User: The target is S23 ribosomal protein: MAGSYKDLIVWQRAIQMTLAVYKLSAAFPKDETYGLTSQIRRASVSVASNIAEGYGRGSRGEYRQFLGIARGSNCEVQTQLFIARELGYGTPGLQKDADDLSDQVGKMLHALLDKLNRPSTN

The starting nanobody, numbered sequentially, is: QVQLVETGGGLVQPGGSLRLSCTASGYNFIFYSMNWVRQAPGKGLEWLSGISALGVKTYYVDSVKGRFTISRDNAKNTLYLQMNSLQPDDTAVYFCARSISYTKNLSYFDYWGQGTQVTVSS

Model: Every structure and binding effect here is computed, not measured.

User: What happens with G to D at position 55 and V to T at position 56, in the binder's CDR2?

Model: The pair is predicted to destabilize the complex. Both original residues hydrogen-bond through their backbones to target E86, and V56 also rests against it. The variant has no reliable pose, but an aspartate could plausibly repel that glutamate.

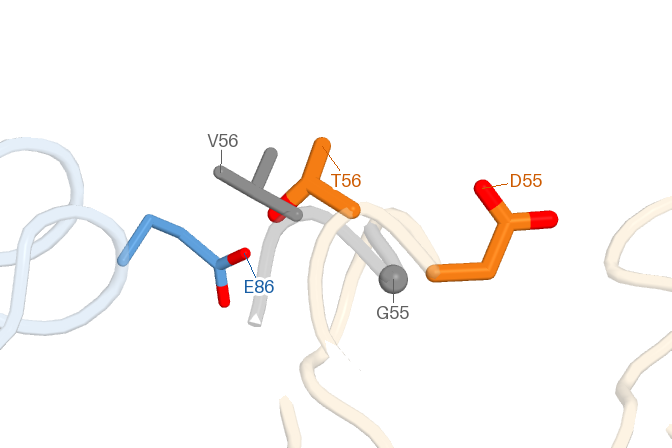
Binder G55 to D and V56 to T near E86, with old side chains gray, new ones orange and target residues blue. Dashes in these pictures mark polar contacts in a single prediction; a bond that most other predictions lack is treated as absent in the text.

User: How about S to T at position 52 in CDR2, with I to Y at position 100 in CDR3?

Model: Predicted binding is about unchanged. T52 keeps serine's hydrogen bond to target E86 but loses its packing. Isoleucine touches only target R85, while Y100 also reaches K96 and hydrogen-bonds to D99. Gain and loss may cancel, and the start remains the baseline.

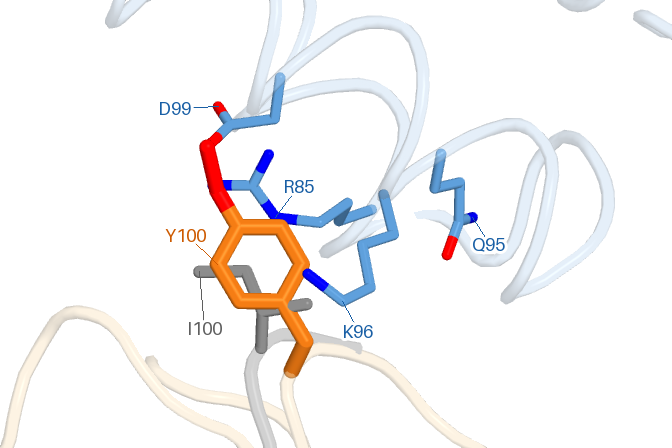
Binder I100 to Y, with target R85, Q95, K96 and D99.

User: And S to Y at position 101 with Y to N at position 108, both in CDR3?

Model: This step roughly ties by the score. S101 touches target R85 and hydrogen-bonds to Q95; Y101 touches both, adds K96 and hydrogen-bonds to D99 instead. However, N108 gives up tyrosine's contacts with target G93 and K96, and binder F31 and I100 lose their packing.

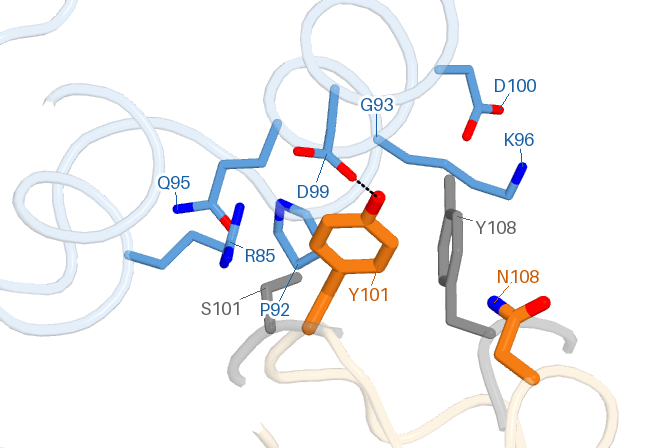
Binder S101 to Y and Y108 to N, with target R85, G93, Q95, K96 and D99.

User: What about L to P at position 54 with V to T at position 56?

Model: A weaker binder is expected. In CDR2, L54 lies against target F82 and E86, and its backbone hydrogen-bonds to E86. Proline cannot donate that bond, a possible cause, though the pose is uncertain and neither mutation is isolated.

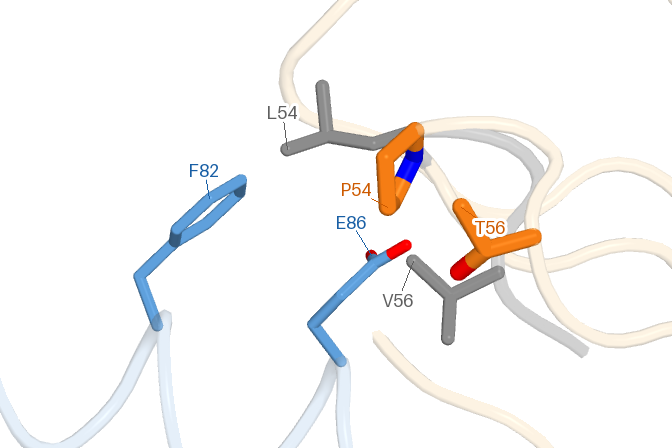
Binder L54 to P and V56 to T, overlaid on the baseline pose near target F82 and E86.

User: And L to K at position 54 alone?

Model: It is predicted to diminish binding. No dependable pose emerges, but charged lysine probably suits the aromatic ring of target F82 less than nonpolar leucine does.

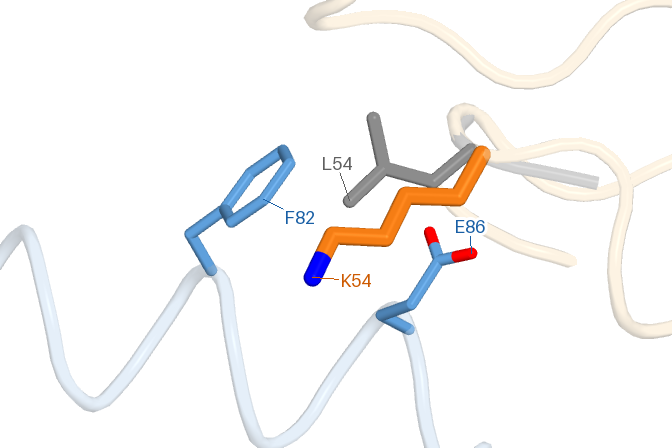
Binder L54 to K, overlaid on the baseline pose near target F82 and E86.

User: What if that mutation comes with T to I at position 103?

Model: The combination is inferior to the baseline by the score. T103, in CDR3, sits against target P92. Isoleucine's contacts are unresolved, and it does not compensate for replacing binder L54.

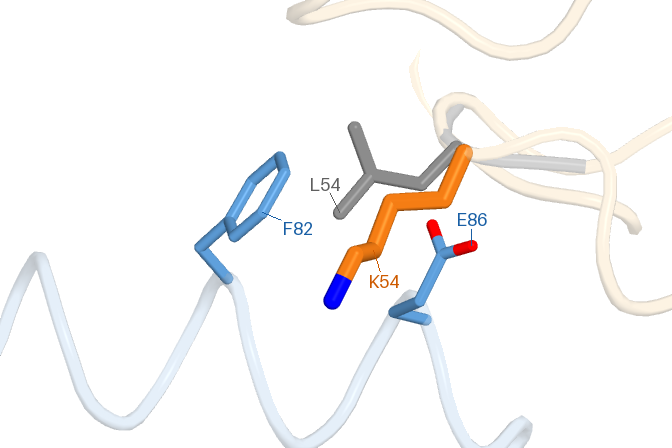
Binder L54 to K in the double variant, placed on the baseline pose by target F82 and E86.

User: What does S to R at position 52 do?

Model: Predicted stability stays about level. Arginine still touches target E86, but its hydrogen bond moves to the backbone of target R85. Binder G55 and V56 lose their E86 contacts, perhaps displaced by the longer side chain.

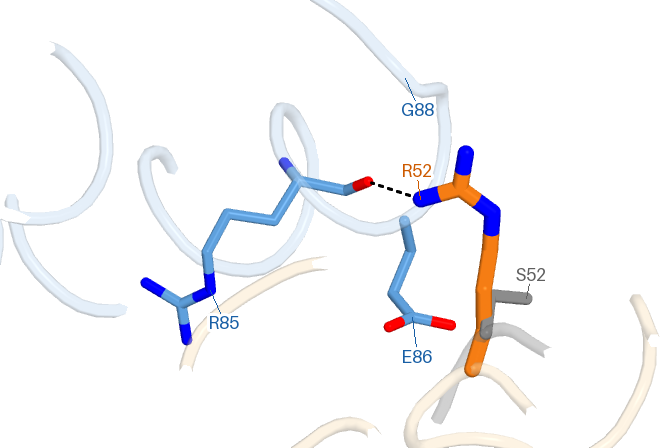
Binder S52 to R, with target R85, E86 and G88.

User: How does G to D at position 55 fare with V to R at position 56?

Model: These mutations are predicted to destabilize the complex. Without a trustworthy pose, the fate of both backbone bonds to target E86 is unknown. D55 appears in two inferior pairs, which suggests charge repulsion without proving it.

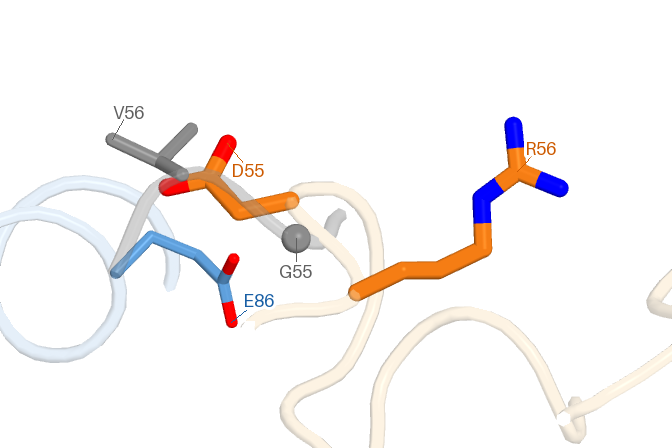
Binder G55 to D and V56 to R beside target E86.

User: And I to D at position 100 with T to M at position 103?

Model: The variant is expected to be a weaker binder. The original residues meet target R85 and P92, respectively, and their replacements cannot be placed reliably. Aspartate may sacrifice nonpolar packing and repel target D99.

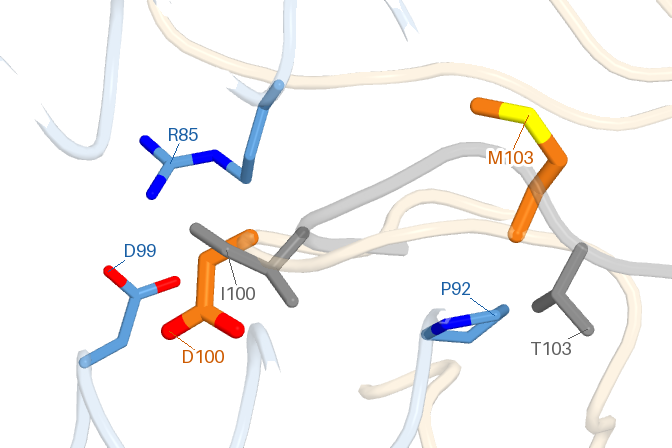
Binder I100 to D and T103 to M, with target R85, P92 and D99.

User: What about L to Y at position 54 with I to E at position 100?

Model: By the score it is inferior, so the start is still the baseline. The new contacts are unclear. Tyrosine may fit target F82 and E86 less well than leucine, or glutamate may poorly replace isoleucine's packing against target R85.

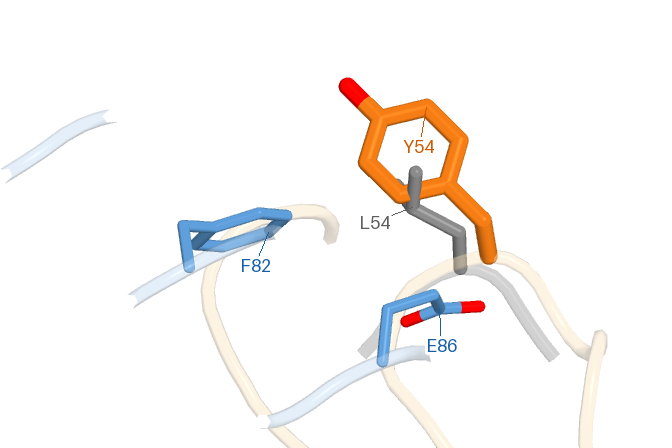
Binder L54 to Y near target F82 and E86.

User: And Y to W at position 59 with I to H at position 100?

Model: This step is predicted to boost binding and becomes the baseline. In CDR2, Y59 has no steady contact, whereas the larger W59 reaches target loop residue G88. H100 keeps target R85, adds Q95 and hydrogen-bonds to D99. Binder F31 loses its packing on target F82, and binder S101 its bond to Q95. Broader coverage may outweigh those losses, but neither mutation earns sole credit.

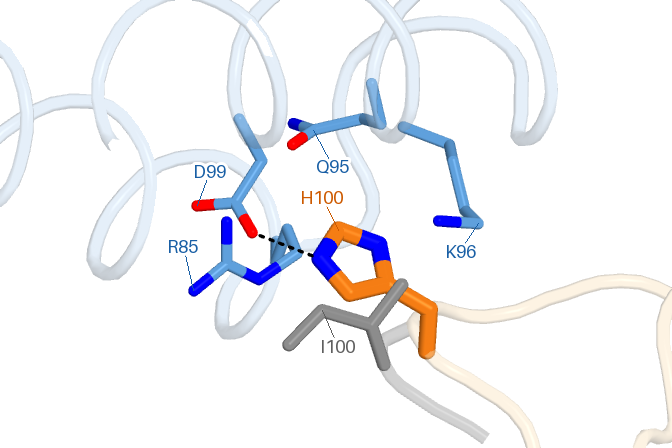
Binder I100 to H, with target R85, Q95, K96 and D99.

User: What follows from F to K at position 31, in CDR1?

Model: It is superior by the score and is carried forward. Both side chains merely graze target F82. Binder H100 gains contact with target K96, while binder G55 and V56 lose their hold on E86. These contacts do not clearly explain the gain.

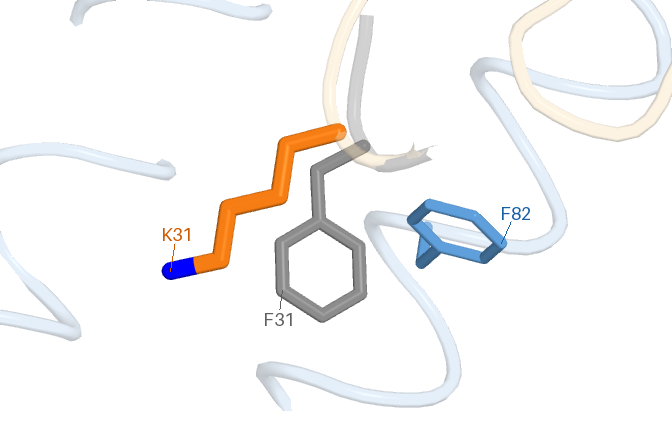
Binder F31 to K near target F82.

User: How about G to R at position 55 with H to F at position 100?

Model: Together they are predicted to stabilize the complex, and both join the baseline. Position 55 only brushes target E86 before and after, though arginine could offer charge attraction. F100 lacks histidine's hydrogen bond but still covers target R85, Q95, K96 and D99, suggesting that bond is dispensable. Binder V56 regains target E86, binder Y102 reaches G88, and binder A53 leaves F82.

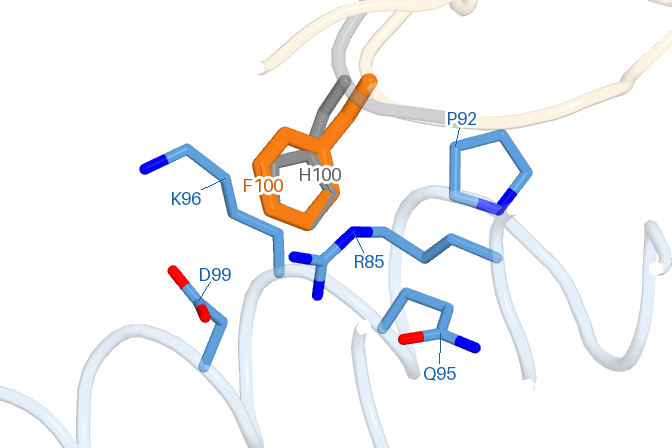
Binder H100 to F, with target R85, P92, Q95, K96 and D99.

User: And S to W at position 101?

Model: A far weaker binder is expected. Serine fits against target R85, while the tryptophan variant has no credible pose. Tyrosine is tolerated here in an earlier pair, so the trouble may be tryptophan's greater bulk or crowding beside binder F100.

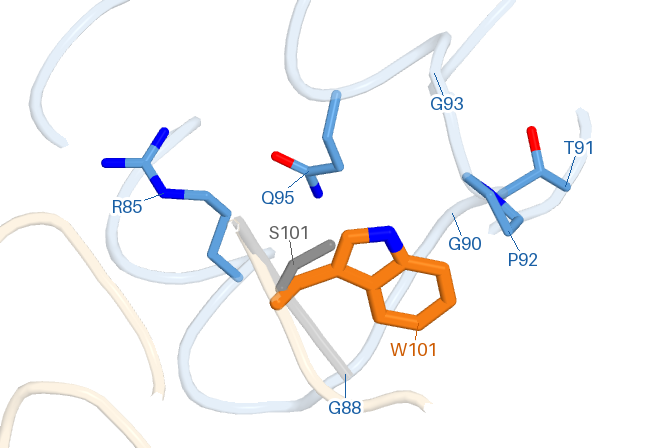
Binder S101 to W, with target R85, G88, P92 and Q95.

User: What about A to Y at position 53, in CDR2?

Model: It is predicted to diminish binding sharply. Alanine's backbone hydrogen-bonds to target E86. The variant's placement is uncertain, but a large ring may push the loop away from the target helix.

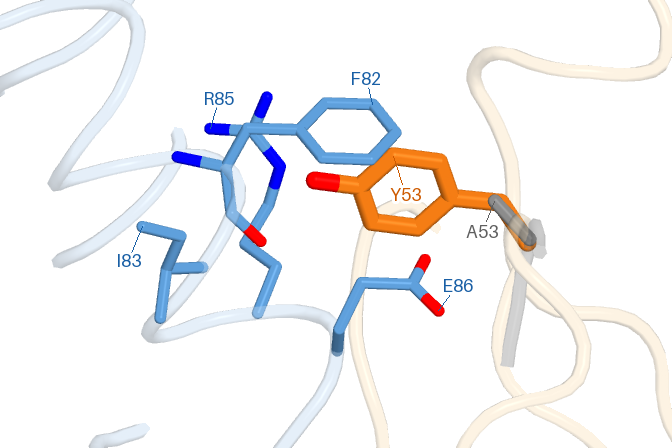
Binder A53 to Y, overlaid on the baseline pose near target F82, I83, R85 and E86.

User: And F to L at position 100?

Model: Leucine is inferior by the score, so phenylalanine stays. L100 keeps target R85, K96 and D99 but misses Q95. Binder Y102 loses target G88, although binder A53 regains F82. A flat ring seems to span this patch better.

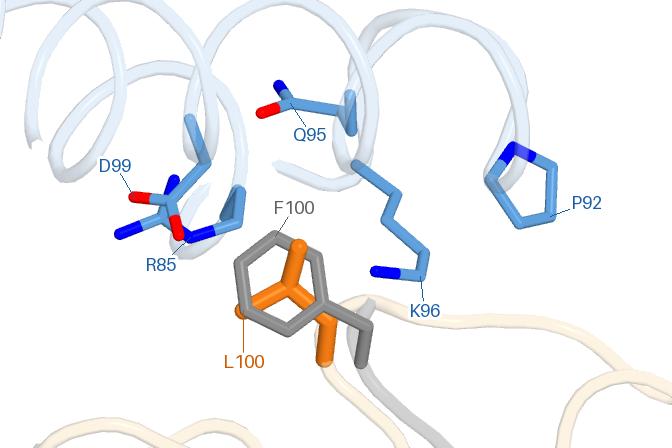
Binder F100 to L, with target R85, P92, Q95, K96 and D99.

User: Which design is best overall?

Model: The one carrying K31, R55, W59 and F100, far superior to the start by the score and with a confidently modelled interface: QVQLVETGGGLVQPGGSLRLSCTASGYNFIKYSMNWVRQAPGKGLEWLSGISALRVKTWYVDSVKGRFTISRDNAKNTLYLQMNSLQPDDTAVYFCARSFSYTKNLSYFDYWGQGTQVTVSS

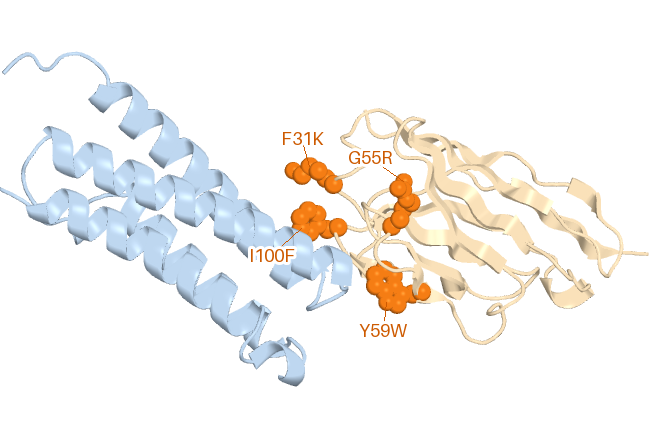
The final complex, with the target pale blue, the binder pale orange and side chains that differ from the start as orange spheres.

User: What does this target want from a binder?

Model: The predictions favor a CDR2 that holds target E86 through hydrogen bonds from binder S52 and the backbones of A53 and L54, with position 53 small and leucine against target F82. Binder V56, K57 and W59 extend the contact along target E86, L87 and G88.

In CDR3, they favor an aromatic ring at position 100 spanning target R85, Q95, K96 and D99, with small S101 beside it. Binder Y102, T103 and Y108 cover the target loop at G88 and P92. At the binder's periphery, lysine is preferred to phenylalanine at 31, and arginine is accommodated at 55.

They disfavor tyrosine at 53, lysine at 54, leucine in place of F100 and tryptophan at 101. Proline or tyrosine at 54 and acidic residues at 55 or 100 also look worth avoiding, though that evidence comes only from paired mutations.